Substitutions in a nanobody against a phage protein

The target, a phage protein from Gammaproteobacteria or possibly one domain of it: MTEFWVIDTKVKVSPESSYEQDGSEWYYGRSVVPARSVEEAIQLLSRSLKAKHVYIENILAVINYDHQNWNSVDDEQYKTTESYEKSKEKNDVVTAVLASGLYLEAE

The starting nanobody, numbered sequentially along its chain: QVQLQESGGGLVQAGGSLRLSCAASGSISSTYFMGWYRQAPGKQRELVAVINNELTIYADSVKGRFTISRDNAKNTVYLQMDSLRPEDTAVYYCNAFDFDDVDANYWGQGTQVTVSS

All structures and outcomes here were computed, and none was checked by experiment.

The first variant changed Phe99 to Leu in the binder's CDR3, and predicted affinity decreased sharply. Phe99 had rested against the target's Ile42, Ile56 and Ile59, with a backbone hydrogen bond to Ser46. With leucine the complex could not be modelled reliably, suggesting that a smaller aliphatic side chain covered this hydrophobic patch poorly.

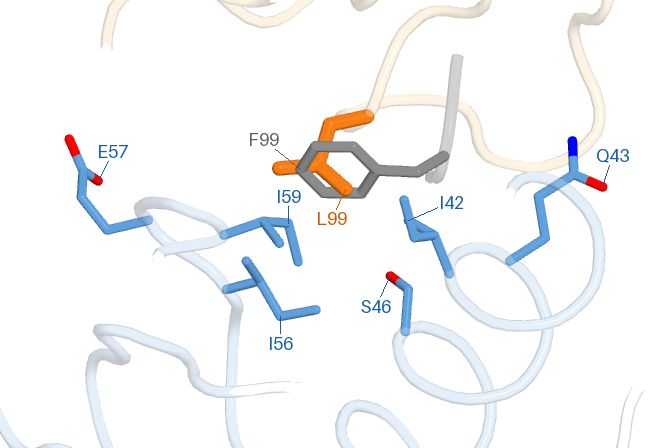
Phe99 to Leu near Ile42, Ser46, Ile56 and Ile59, with the old side chain gray, the new one orange and target residues blue. These views use one predicted model apiece and draw its polar contacts as dashes; the description keeps to bonds found in a majority of the models.

Phe33 to Leu, in CDR1, underperformed badly in silico. The ring had lain on the target's Ile42 and Ile59, and without it the nanobody's placement became uncertain. Hydrophobicity alone was apparently not enough here either.

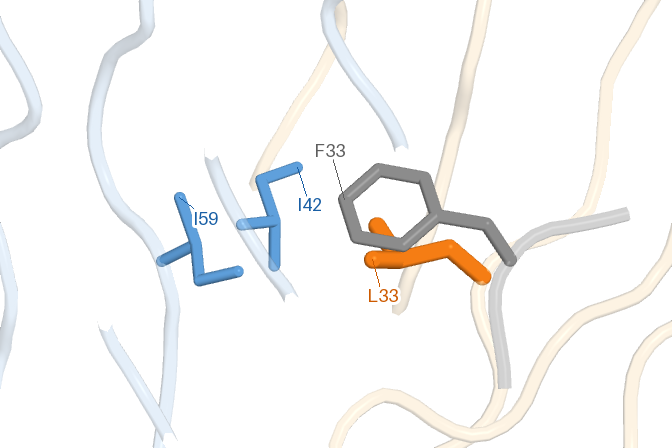
Phe33 to Leu beside target Ile42 and Ile59.

In CDR2, Leu55 to Phe was expected to hurt greatly. Leu55 had touched the target's Ile59, whereas the variant gave no dependable binding geometry. A rigid ring may have been too bulky for the space.

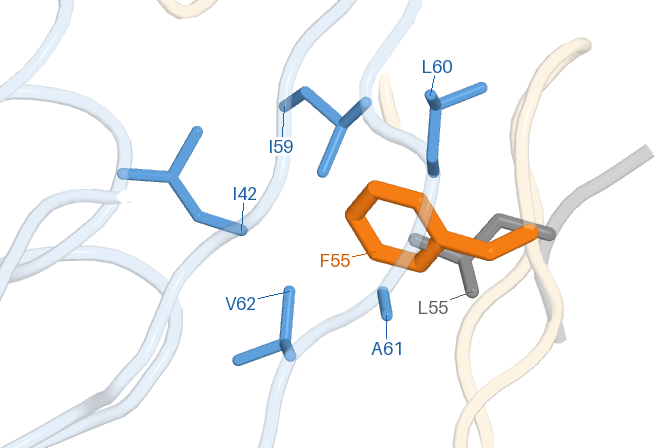
Leu55 to Phe, laid onto the earlier design's pose, with target Ile42 and Ile59 to Val62.

With Asp98 to Leu in CDR3, predicted affinity decreased, and the pose became uncertain. Asp98 had hydrogen-bonded to the target's Gln43 through its backbone, which leucine could also do, so the contacts did not explain the loss. The aspartate may have helped shape the loop.

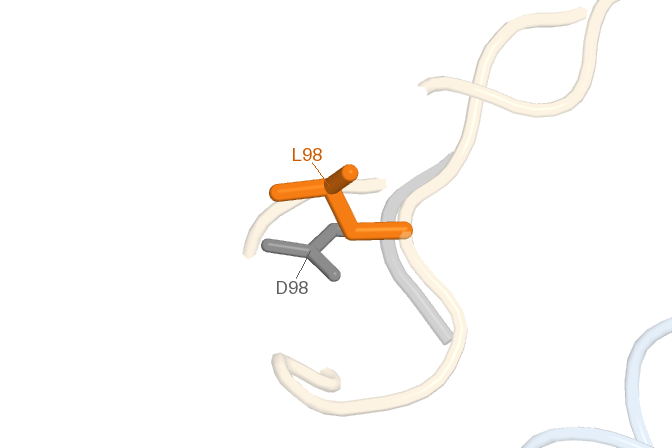
Asp98 to Leu, with no target residue close enough to be drawn.

Leu55 to Met brought a large decrease in predicted affinity. No trustworthy complex emerged to show what became of the contact with the target's Ile59. Methionine is similarly hydrophobic but longer and more flexible, so leucine's shape probably mattered.

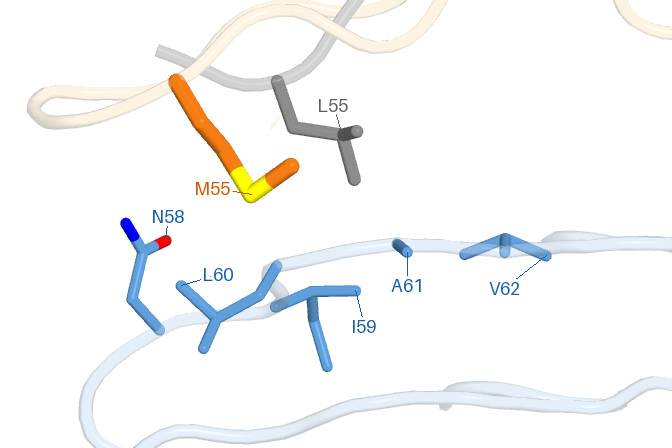
Leu55 to Met alongside target Asn58 to Val62.

The next variant combined Leu55 to Arg with Phe99 to Leu and heavily underperformed in silico. Both original residues had contacted the target's Ile59, and the variant lacked a convincing pose. A charge would seem ill suited to that nonpolar surface, but Leu99 had already been very damaging alone, so arginine's share was unknown.

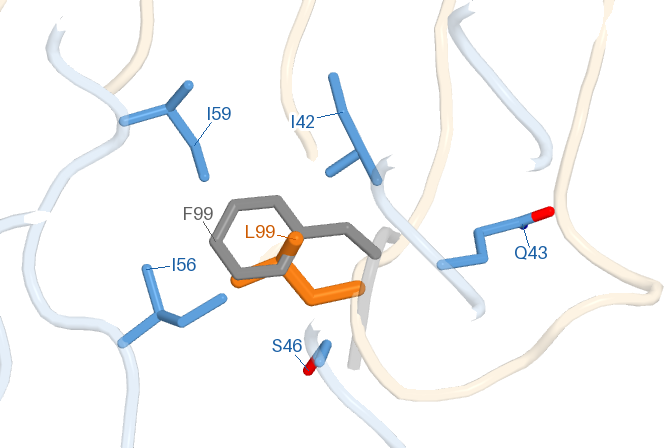
Phe99 to Leu in the double variant, near target Ile42, Ser46, Ile56 and Ile59.

Leu55 to Thr was expected to hurt, though less than phenylalanine or methionine had. The docking was again unresolved. Threonine is shorter and more polar, and perhaps covered the target's Ile59 less well than leucine without crowding the site.

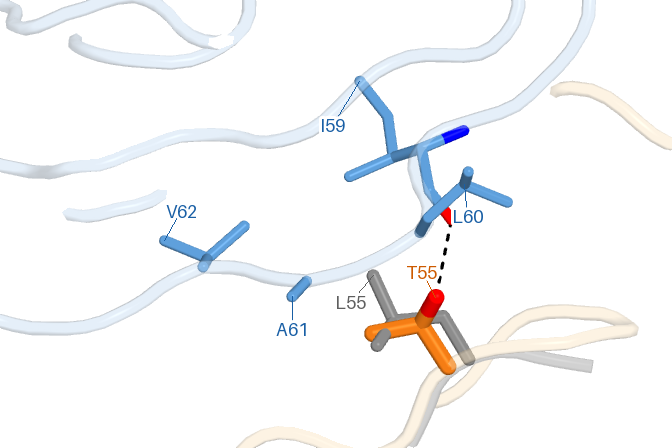
Leu55 to Thr next to target Ile59, Leu60, Ala61 and Val62.

Val102 to Glu, in CDR3, increased predicted affinity. Valine had only grazed the target's Gln43, while glutamate formed a salt bridge with Arg47 on the same helix. The gain plausibly came from giving that positive charge a partner at little cost in packing. This variant became the current lead, and Glu102 was carried forward.

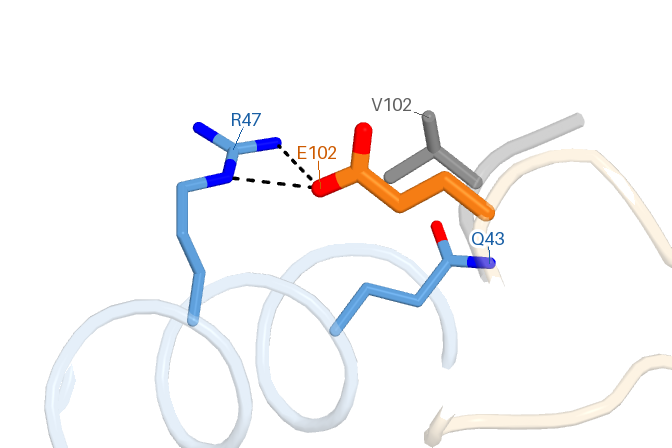
Val102 to Glu with target Gln43 and Arg47.

Phe99 to Tyr left predicted affinity essentially unchanged. Tyrosine kept the contacts with the target's Ile42, Ile56 and Ile59 and added Gln43, but the backbone hydrogen bond to Ser46 disappeared. Set beside the leucine result, this suggested that the aromatic ring was what counted. The current lead retained Phe99.

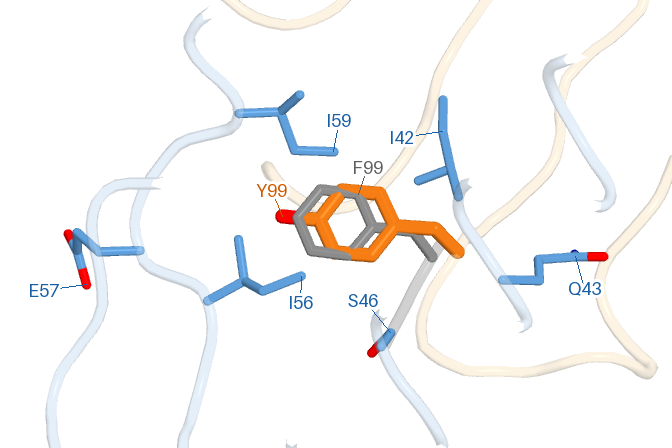
Phe99 to Tyr among target Ile42, Gln43, Ser46, Ile56 and Ile59.

Phe97 to Tyr, also in CDR3, underperformed the current lead in silico. Both rings lay against the target's Glu39 and Gln43, and tyrosine added a hydrogen bond to the backbone of Glu39. The contacts alone therefore did not account for the decline, although the new bond may not have repaid the cost of stripping water from the hydroxyl.

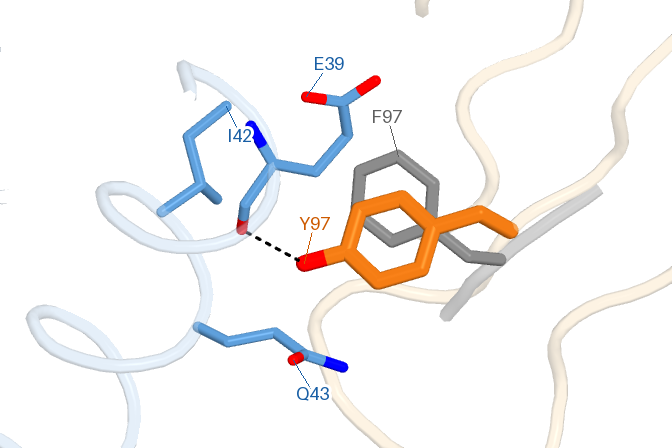
Phe97 to Tyr by target Glu39, Ile42 and Gln43.

Predicted affinity decreased steeply with Ile57 to Trp in CDR2. In the current lead, the binder's Ile57 nestled against the target's Val38 and Val62. The tryptophan variant could not be placed with confidence, possibly because the indole was too large to sit by these valines.

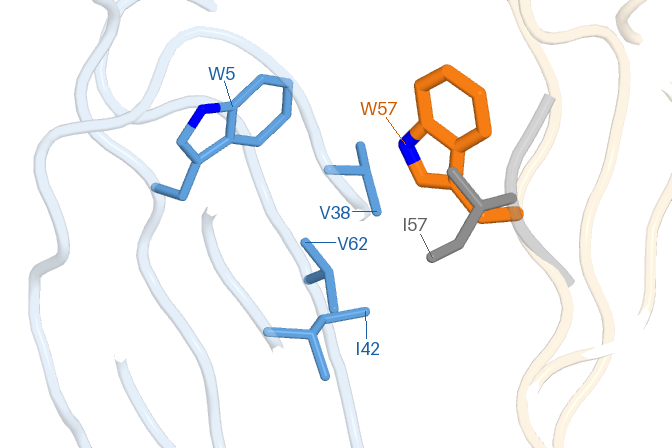
Ile57 to Trp near target Trp5, Val38, Ile42 and Val62.

Phe97 to Asn was expected to hurt severely. It removed the ring that had covered the target's Glu39 and Gln43, and no reliable arrangement remained. Although those residues are polar, their side-chain carbons offer a packing surface, which a short amide probably could not cover.

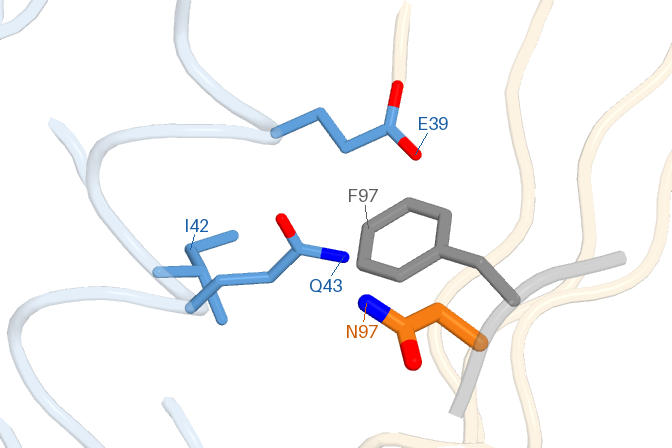
Phe97 to Asn facing target Glu39, Ile42 and Gln43.

Phe97 to Trp outperformed the current lead in silico. The indole preserved the contacts with the target's Glu39 and Gln43 and also reached Ile42. It likely buried more of the helix surface than phenylalanine, without introducing tyrosine's hydroxyl. Trp97 joined Glu102 in the current lead.

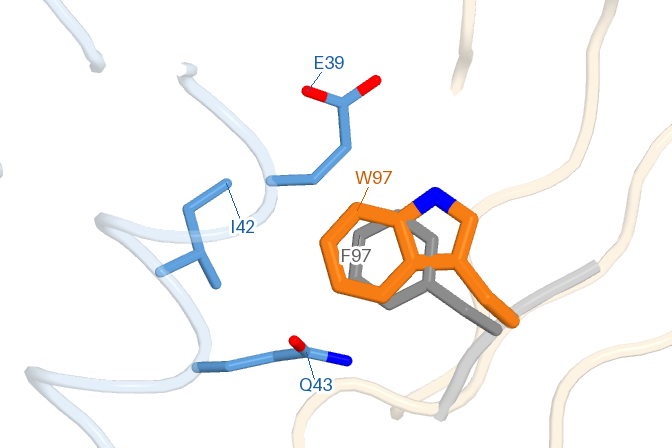
Phe97 to Trp against target Glu39, Ile42 and Gln43.

Met34 to Leu in CDR1, together with Phe99 to Tyr, was expected to help. Neither residue at binder position 34 touched the target consistently. Tyr99 kept the packing on the target's Ile42, Ile56 and Ile59 and extended it to Ser46. Meanwhile the binder's Ile57 lost contact with Val38, and its Asp100 lost a backbone hydrogen bond to Lys50. Tyr99 had been neutral before Trp97 was present, and Leu34 was never tried alone, so neither could be given the credit. Both were carried into the current lead.

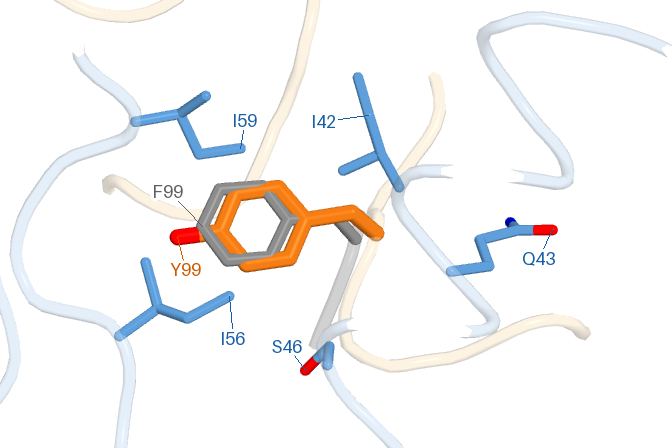
Phe99 to Tyr in the double variant, with target Ile42, Gln43, Ser46, Ile56 and Ile59.

Trp97 to Asp underperformed by a wide margin in silico. The indole had spanned the target's Glu39, Ile42 and Gln43, and the aspartate variant had no well-defined pose. As with asparagine, the loss of a broad ring was the likely cause, perhaps compounded by repulsion from Glu39.

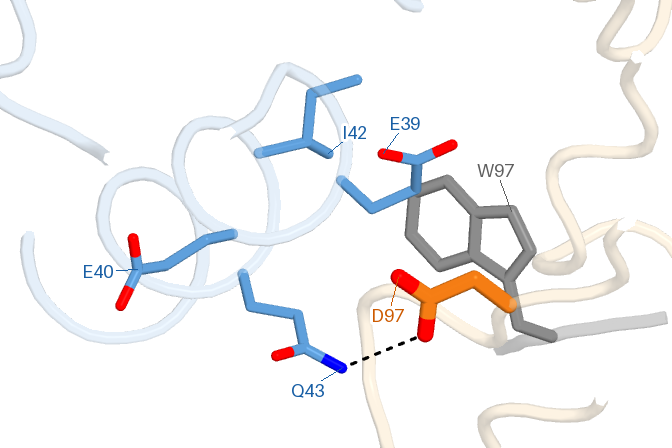
Trp97 to Asp near target Glu39, Glu40, Ile42 and Gln43.

Asp100 to Ala, in CDR3, greatly decreased predicted affinity. Aspartate had made a hydrogen bond to the target's Ser46 and a salt bridge with Lys50, whereas alanine scarcely reached either. Tyr99 also lost its contact with Ser46. In CDR2, the binder's Asn52 gained hydrogen bonds to the target's Asn58 and the backbone of Ile59, and the binder's Glu54 met Leu60. These additions apparently could not replace the carboxylate's hold on the helix.

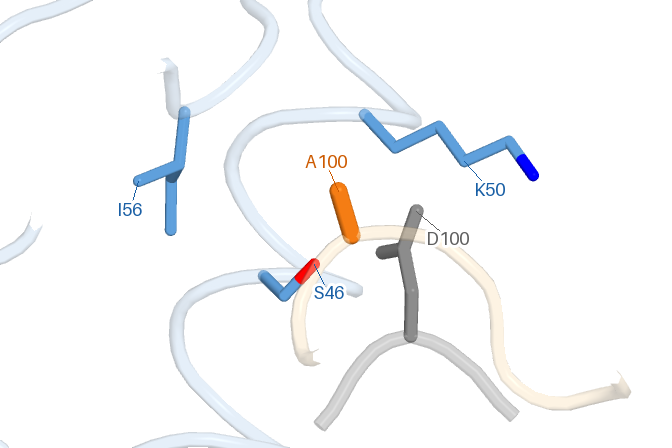
Asp100 to Ala with target Ser46, Lys50 and Ile56.

Leu55 to Phe, now made in the current lead, was again expected to hurt greatly. Where leucine had leaned on the target's Ile59, the ring left the complex poorly determined. The substitutions accumulated elsewhere had not made it any more acceptable.

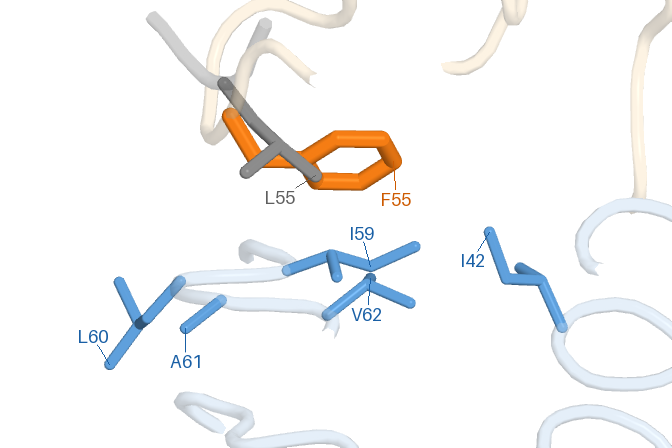
Leu55 to Phe, superimposed on the earlier design's pose, beside target Ile42 and Ile59 to Val62.

The best design overall carried Met34 to Leu, Phe97 to Trp, Phe99 to Tyr and Val102 to Glu. It far outperformed the starting nanobody in silico, although its modelled interface was only moderately confident.

Its sequence: QVQLQESGGGLVQAGGSLRLSCAASGSISSTYFLGWYRQAPGKQRELVAVINNELTIYADSVKGRFTISRDNAKNTVYLQMDSLRPEDTAVYYCNAWDYDDEDANYWGQGTQVTVSS

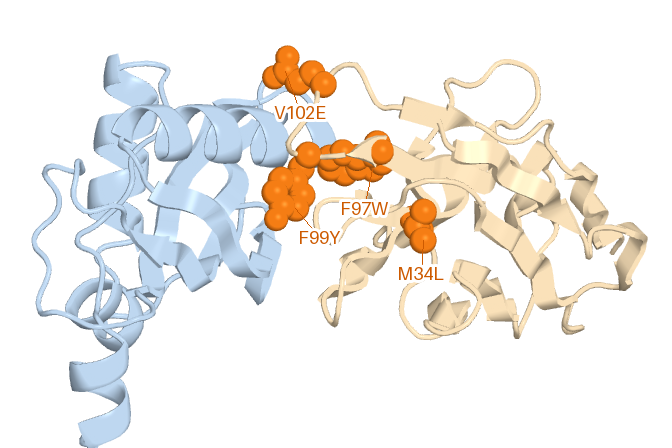
The final complex, with the target pale blue, the binder pale orange and the side chains that differ from the start as orange spheres.

The predictions favored aromatic rings over the hydrophobic patch where the target's helix meets its strands. Phe33 covered Ile42 and Ile59, Phe or Tyr at binder position 99 covered those and Ile56, and Trp97 stretched across Glu39, Ile42 and Gln43. Along the strand they favored branched aliphatic residues, with Leu55 on the target's Ile59 and Ile57 on its Val62. The helix's positive charges were best met by acids, with Asp100 engaging Lys50 and Ser46, and Glu102 pairing with Arg47. The binder's framework Tyr37 hydrogen-bonded to Glu39 but was never varied.

The predictions argued against shrinking the binder's rings at 33 or 99 to leucine, placing tyrosine or a small polar residue at 97, changing the size or shape of Leu55, putting a bulky ring at 57, exchanging Asp98 for leucine, or removing the carboxylate at 100.